Designing a minibinder against a HEPN domain protein

The target is the SAV-6107-like HEPN domain-containing protein from Halonotius.

Target sequence: MSEDPKPLRNALERASDAFDAPPESLSFEPALDPSDTETAVVQLRTACRLLSACRSLREPGGYHASVVQLSFAAIEHSLESYARSRGETIGNSRAGRAKAFGRAAELGLVSETTAQRLKRLHRENREVARTRGTAAAAQHATAMFDLAVTVHNHVAETAALSQECSCDD

Starting binder: PSFEEELHQIEEALEIPGLSIEQIAIIHAQLVDLIDRMAAAGKLSKKIKKKLKKNIKKLKKLIDAQGISVFDFDDSFDYLDMVIDN

Here is the predicted structure of the unmutated complex.
Amino acid sequence: MSEDPKPLRNALERASDAFDAPPESLSFEPALDPSDTETAVVQLRTACRLLSACRSLREPGGYHASVVQLSFAAIEHSLESYARSRGETIGNSRAGRAKAFGRAAELGLVSETTAQRLKRLHRENREVARTRGTAAAAQHATAMFDLAVTVHNHVAETAALSQECSCDD
Amino acid sequence: PSFEEELHQIEEALEIPGLSIEQIAIIHAQLVDLIDRMAAAGKLSKKIKKKLKKNIKKLKKLIDAQGISVFDFDDSFDYLDMVIDN
């Protein structure tokens, strides 16, 4: 029963749980005006560009810590996109980034359990990726990139912004 | 390529006009990786640290001009400041 790496397995489990969770009792469309939608799209596309950078850096190999950090940044922009699509702002401060995961649960993107696991992953790994460069660094980068892509796609689908995403261009 | 050749390539890349968000993120990753490897090899001389500080300043300015926050990268910039100030 030992899977390595645990973050990858946890990320897949958490993403699946989020998709399986019914919308909260509020099935109404969020109050979206054009300004909120435009800002949400900008955030989503910023995440796309960061993920594109990750793909470029993964191709030659050897930039594993940077891929981890850019993957976290892409997740943060994806969560901001979702918040903006719901008429809210998480903020781009260090404190705002730490609160983004709980806010995502409050806004119905993910379960509270998933949010807490993402928050822990972020807290434990966002700042120390540079000091963990070891034999497992490639595994960490792959798991974080896959998680970031998964979160990005989940946001695009949940916020009905899939048509606005340019990640595959 | 030597560390100094890699640093020179980064310096040249930072001079390219009209860098995209993707290009800036890649250059940032390359700079951080270079600093990591130079620190691990004990090759961060005073002269090199001075050059690195200039390139970090220019990179922060490019990030800000693109409308992406320096705080998207602040954990790595905090790390770089620590390494250079040692």
């Amino acid at each position: 029963m030992s899977e390595d790496p645990k973050p990858l397995r946890n990320a897949l489990e958490r993403a699946s749980d989020a998709f399986d969770a019914p919308p909260e009792s509020l099935s109404f469309e969020p109050a979206l005006d054009p300004s909120d939608t435009e800002t949400a799209v900008v955030q989503l596309r910023t995440a796309c560009r960061l993920l594109s950078a990750c793909r470029s850096l993964r191709e030659p190999g050897g930039y594993h810590a940077s891929v981890v950090q850019l993957s976290f940044a892409a997740i943060e922009h994806s969560l901001e996109s979702y918040a903006r699509s719901r008429g809210e702002t998480i903020g781009n401060s260090r404190a705002g980034r730490a609160k983004a995961f709980g806010r995502a649960a409050e806004l119905g993107l993910v379960s509270e359990t998933t949010a807490q696991r993402l928050k822990r992953l972020h807290r434990e790994n966002r700042e120390v990726a540079r000091t963990r460069g070891t034999a497992a660094a490639a595994q960490h980068a792959t798991a974080m990139f896959d998680l970031a892509v998964t979160v990005h796609n989940h946001v695009a689908e949940t916020a009905a912004l899939s048509q606005e995403c340019s990640c595959d261009d | 390529p030597s560390f100094e050749e890699e640093l020179h390539q980064i310096e040249e890349a930072l001079e390219i006009p009209g860098l995209s968000i993707e290009q800036i993120a890649i250059i940032h990753a390359q700079l951080v990786d270079l600093i990591d490897r130079m620190a691990a090899a004990g090759k961060l001389s005073k002269k090199i640290k001075k050059k690195l500080k200039k390139n970090i300043k220019k990179l922060k300015k490019l990030i800000d001009a693109q409308g992406i926050s320096v705080f998207d990268f602040d954990d790595s910039f905090d790390y770089l400041d620590m390494v250079i100030d040692n």

Every structure and binding outcome here comes from computation rather than experiment.

1. Q: Could Gln30Tyr + Asp75His weaken the interaction with the target? A: Yes, it is predicted to, so the starting design remains the parent. Either side chain at binder position 30 rests against target Tyr63. Binder Asp75 forms salt bridges with target Arg94 and Arg126, whereas histidine only leans on Arg126. Losing those charge pairs probably outweighs any relief from repulsion by target Glu127.

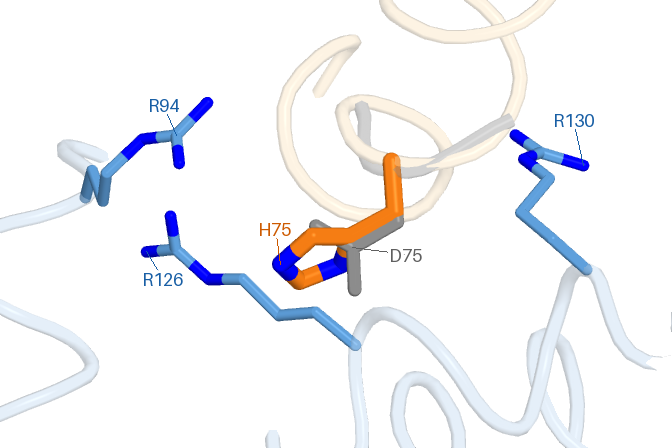
Asp75His near target Arg94 and Arg126, with the old binder overlaid on the new pose, the old side chain gray, the new one orange and target residues blue. Only one of the repeated predictions is pictured each time, with dashes for its possible hydrogen bonds; some don't hold up in repeat predictions, and the text doesn't count them.

2. Q: Does Ala29His + Phe73Trp hurt binding? A: Yes, predicted binding falls sharply. In the parent, Ala29 touches target Leu57 and Phe73 touches target Leu70. Both replacements are larger and may crowd this hydrophobic patch, but the variant has no reliable pose in which to check.

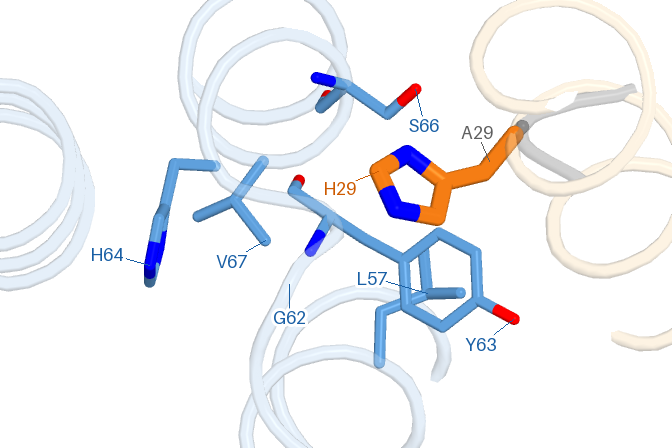
Ala29His overlaid on the parent's pose, near target Leu57 and Tyr63.

3. Q: Is the binder improved by Glu22Tyr + Asp72Thr? A: It appears not; computed binding is far worse. The parent's Glu22 hydrogen-bonds to target Ser52 and Ser56, and its Asp72 to target His77. An aromatic ring and a branched, neutral side chain may be poor substitutes for these carboxylates, though the variant's own contacts are uncertain.

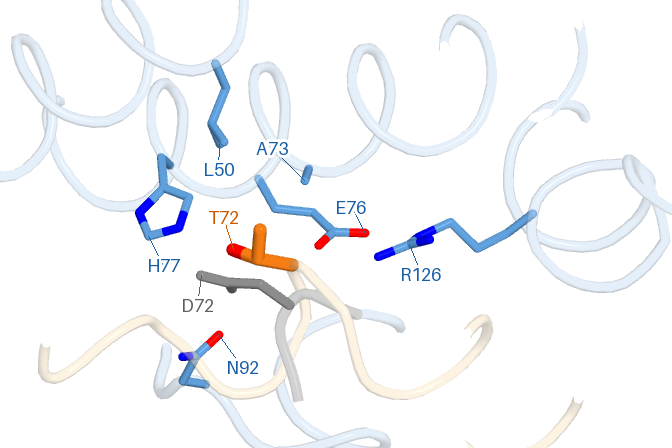
Asp72Thr overlaid on the parent's pose, near target Glu76 and His77.

4. Q: Could Asp33Gln + Ser76Gln weaken the interaction? A: Unlikely; it is predicted to strengthen it, and this variant becomes the parent. Binder Gln33 keeps the contact with target Tyr63 and adds a hydrogen bond to the backbone of Gly62. Binder Ser76 only grazes target Gln69 and Arg130, while Gln76 lies against Gln69 and bonds to the backbone of target Ala65. Glutamine's longer reach plausibly helps at both sites.

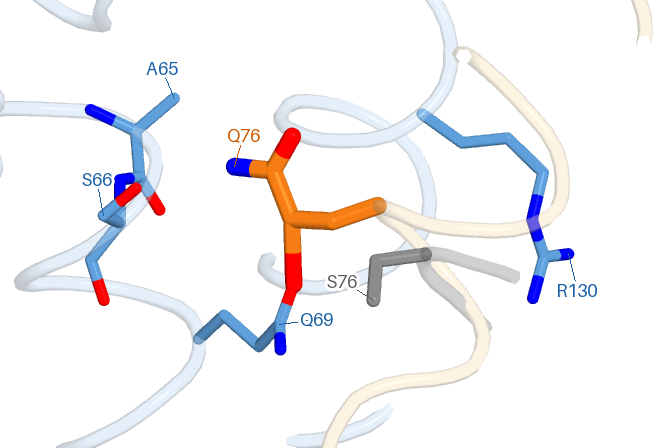
Ser76Gln beside target Ala65, Ser66 and Gln69.

5. Q: Does Glu22Phe + Gln33Asn hurt binding? A: Yes, modelled binding suffers badly, and no dependable pose emerges. Phenylalanine cannot make the hydrogen bond from binder Glu22 to target Ser52, and asparagine may fall short of target Gly62. The similarly short Asp33 is tolerated in the starting binder, so suspicion leans toward the ring at position 22.

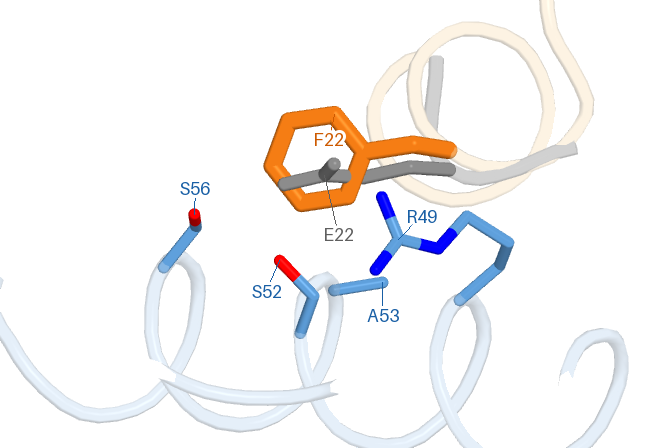
Glu22Phe overlaid on the parent's pose, near target Ser52 and Ser56.

6. Q: Is the binder improved by Ile26Met + Asp72Ser? A: It appears not; predicted binding is about the same, and neither change is kept. Binder Met26 retains target Leu57 and touches Ser56 instead of Ala53. Binder Ser72 gives up the hydrogen bond to target His77, but bonds to Glu76, whose charge would repel aspartate, and gains a backbone hydrogen bond with target Gln69. The gains and losses may cancel.

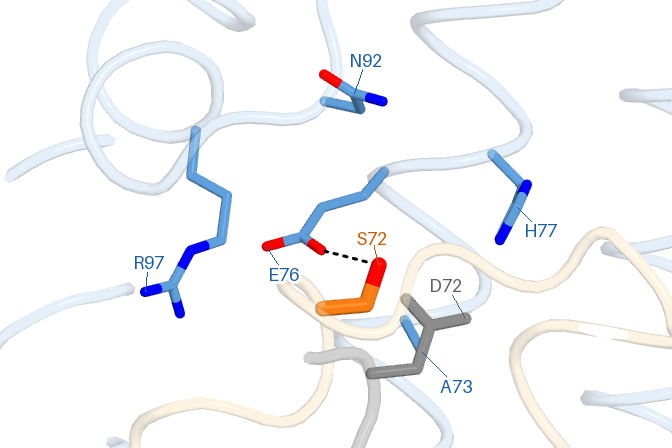
Asp72Ser beside target Ala73, Glu76 and His77.

7. Q: Could Gln23Lys + Phe71Leu weaken the interaction? A: Unlikely; stronger binding is expected, and both changes enter the parent. Binder position 23 has no lasting target contact before or after. Binder Leu71 keeps a backbone hydrogen bond with target Arg97 but loses the ring's packing against Arg94 and Arg97. Elsewhere, binder Gln76 gains a hydrogen bond to target Ser66. The contacts at the changed positions do not explain the improvement.

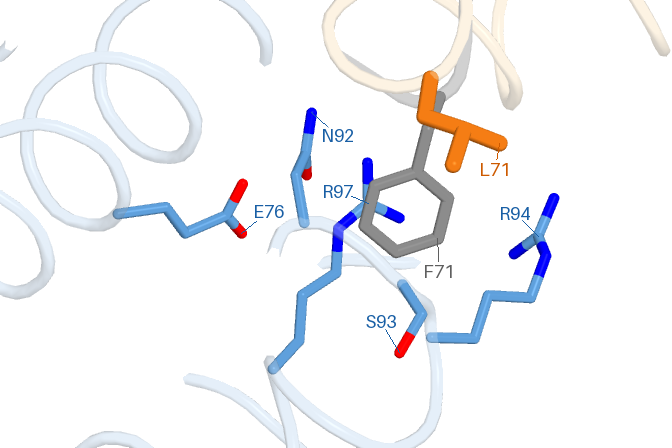
Phe71Leu beside target Ser93, Arg94 and Arg97.

8. Q: Does Gln30Leu + Asp74Tyr hurt binding? A: Yes, the prediction is much worse. The parent's Gln30 lies against target Tyr63, and its Asp74 forms salt bridges with target Arg94 and Arg97. A bulky tyrosine may fit poorly between the arginines, or leucine may suit position 30 badly; without a trustworthy pose, both remain possible.

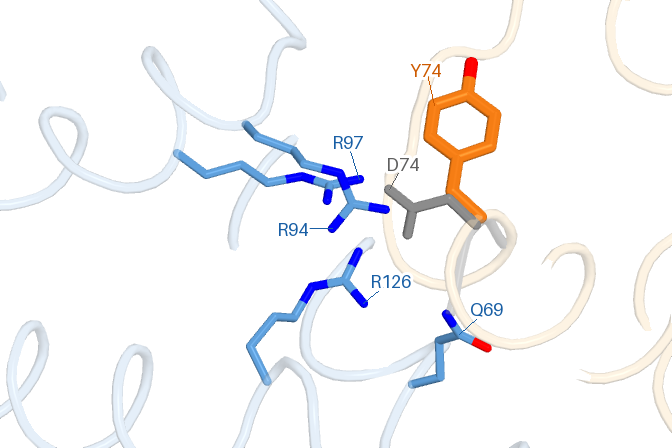
Asp74Tyr overlaid on the parent's pose, near target Arg94 and Arg97.

9. Q: Is the binder improved by Ile26Ser + Gln76Lys? A: It appears not; computed binding worsens greatly, leaving the placement uncertain. Serine likely forfeits much of binder Ile26's packing against target Ala53, Ser56 and Leu57. Lysine replaces the amide that bonds to target Ser66 and may bring an unwelcome positive charge near target Arg130.

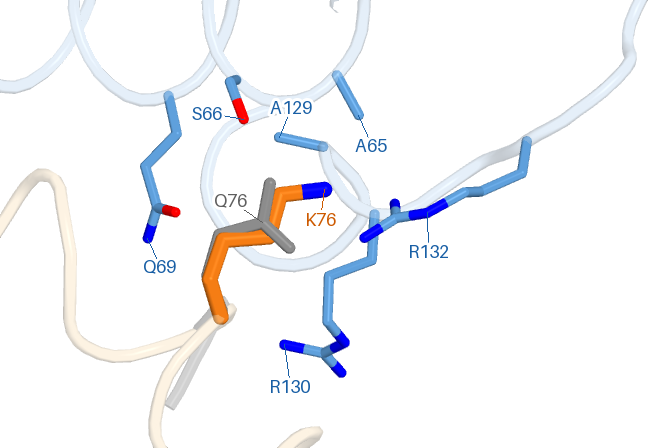
Gln76Lys overlaid on the parent's pose, near target Ser66, Gln69 and Arg130.

10. Q: Could Ile26Leu + Asp74Ser weaken the interaction? A: Unlikely; it is predicted to strengthen it, making this the new parent. Binder Leu26 keeps target Leu57 and trades Ala53 and Ser56 for Tyr63. Binder Ser74 loses both arginine salt bridges and only brushes the target. Elsewhere, binder Gln66 gains hydrogen bonds to target Arg49, binder Glu22 shifts its packing from Ala53 to Ser56, and binder Ile21 and Ala25 lose touch with target Arg49 and Leu70, respectively. The binder seems to resettle in a way that more than repays the lost charge pairs.

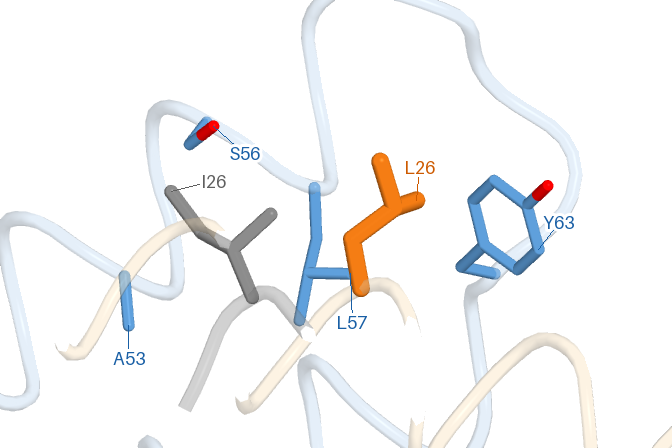
Ile26Leu beside target Ala53, Ser56, Leu57 and Tyr63.

11. Q: Does Ala29Thr + Phe73Leu hurt binding? A: Yes, modelled binding drops steeply, with no credible pose. Binder Ala29 now sits against target Tyr63, and Phe73 against target Leu70. As in variant 2, position 29 may lack room to grow, or position 73 may need phenylalanine's shape. Both variants change the two together, so the causes cannot be separated.

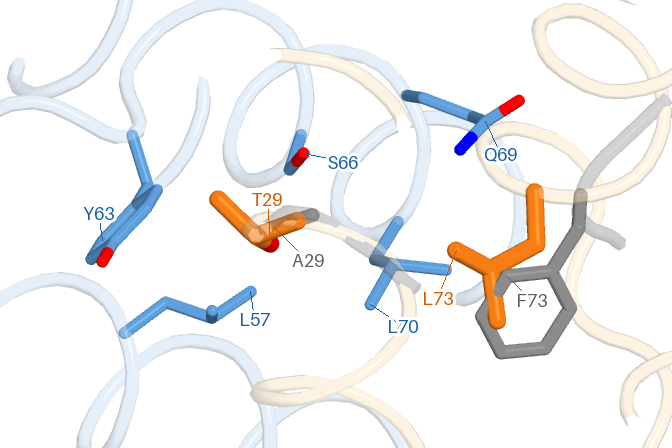
Ala29Thr + Phe73Leu overlaid on the parent's pose, near target Tyr63 and Leu70.

12. Q: Is the binder improved by Ile68Leu + Leu71Gln? A: It appears not; predicted binding is far weaker. The parent's loop residue Ile68 contacts target Arg49, and its Leu71 now rests on target Ser93 and Arg94. Moving a branch point and introducing a polar amide may disturb that packing, although the new contacts cannot be established.

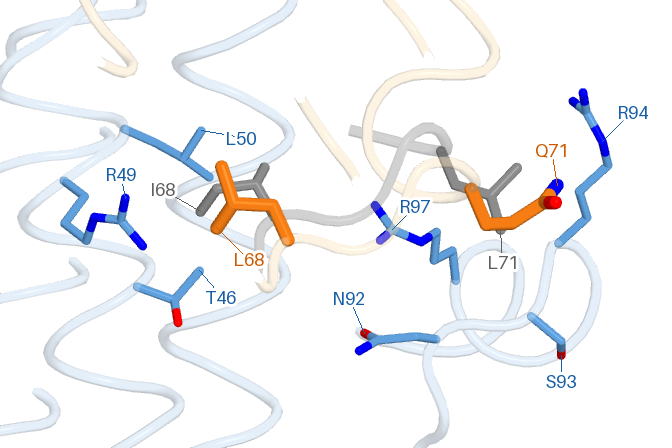
Ile68Leu + Leu71Gln overlaid on the parent's pose, near target Arg49, Ser93 and Arg94.

13. Q: Could Ala29Glu + Leu71Met weaken the interaction? A: Yes, a large loss is predicted, and the pose is unresolved. Glutamate puts bulk and charge where binder Ala29 meets target Tyr63, again suggesting limited room. Flexible methionine could also fit target Ser93 and Arg94 less well than leucine does.

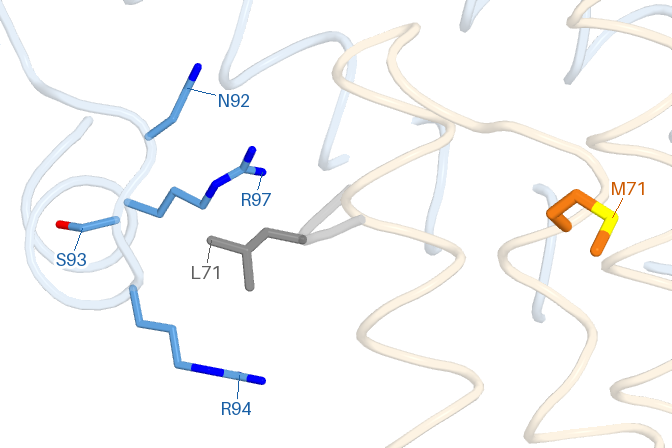
Leu71Met overlaid on the parent's pose, near target Ser93 and Arg94.

14. Q: Does Ser69Gly + Gln76Thr hurt binding? A: Yes, computed binding is much poorer, with no clear placement. Binder Ser69 only skims target Arg97, but glycine may loosen its loop. Threonine is probably too short to reproduce binder Gln76's hydrogen bonds to target Ser66 and Gln69. Length alone seems an incomplete explanation, since the starting binder docks with serine there.

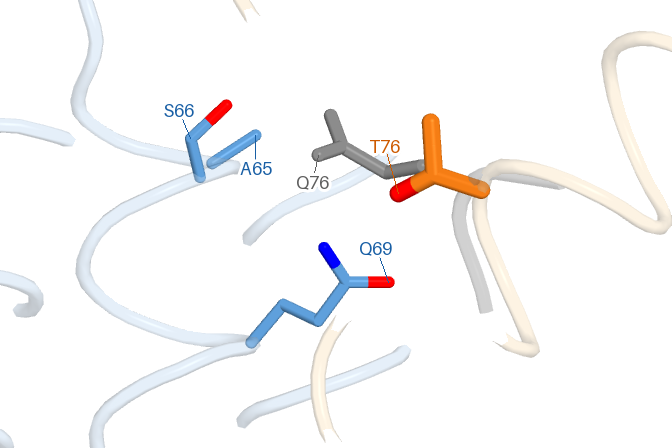
Gln76Thr overlaid on the parent's pose, near target Ser66 and Gln69.

15. Q: Is the binder improved by Gln66Asp + Asp72Glu? A: It appears not; predicted binding deteriorates severely. The parent's Gln66 hydrogen-bonds to target Arg49, while its Asp72 bonds to target His77 and forms a salt bridge with Arg97. Acids look suitable beside arginines, but shortening one side chain and lengthening the other may spoil the geometry. No reliable pose is available to confirm this.

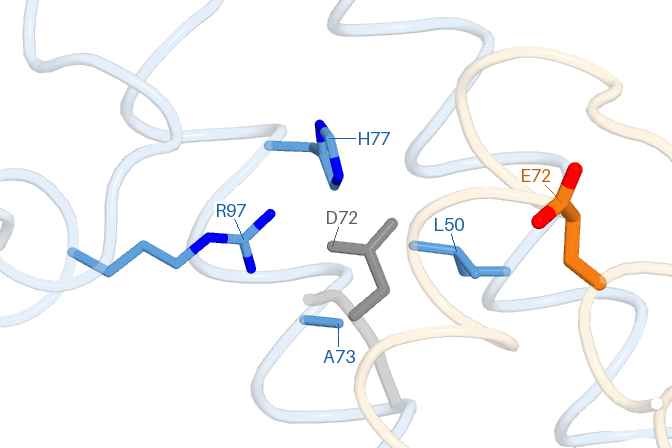
Asp72Glu overlaid on the parent's pose, near target His77 and Arg97.

The best design is variant 10, which carries Gln23Lys + Ile26Leu + Asp33Gln + Phe71Leu + Asp74Ser + Ser76Gln. Its interface is confidently modelled, and it is predicted to bind far better than the starting binder.

Final binder: PSFEEELHQIEEALEIPGLSIEKIALIHAQLVQLIDRMAAAGKLSKKIKKKLKKNIKKLKKLIDAQGISVLDFSDQFDYLDMVIDN

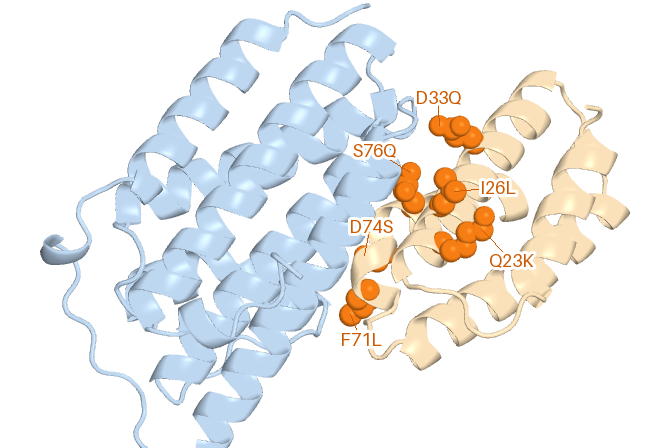
The whole final complex, with the target pale blue, the binder pale orange and side chains that differ from the start as orange spheres.

The predictions favor an interface carried mainly by the binder's second and fourth helices, though changes come in pairs, so each position's preference is an inference. On the second helix, they favor Glu22 bonding to target Ser52, an aliphatic residue such as Leu26 against target Leu57, and a small Ala29 with Gln30 and Gln33 around target Tyr63. Between these helices, binder Gln66 and Ile68 hold target Arg49.

On the fourth helix, they favor hydrophobic Leu71 against target Ser93 and Arg94, Phe73 against target Leu70, and a long, neutral Gln76 reaching target Ser66 and Gln69. Binder Asp72, Asp75 and Asp78 pair with target Arg97, Arg126 and Arg94, respectively, while position 74 can do without its charge.

The predictions disfavor variants that put aromatic rings at binder positions 22 or 74, enlarge Ala29, remove the charge of Asp75, or replace Gln76 with lysine or threonine. Even conservative swaps at positions 68, 72 and 73 deserve caution.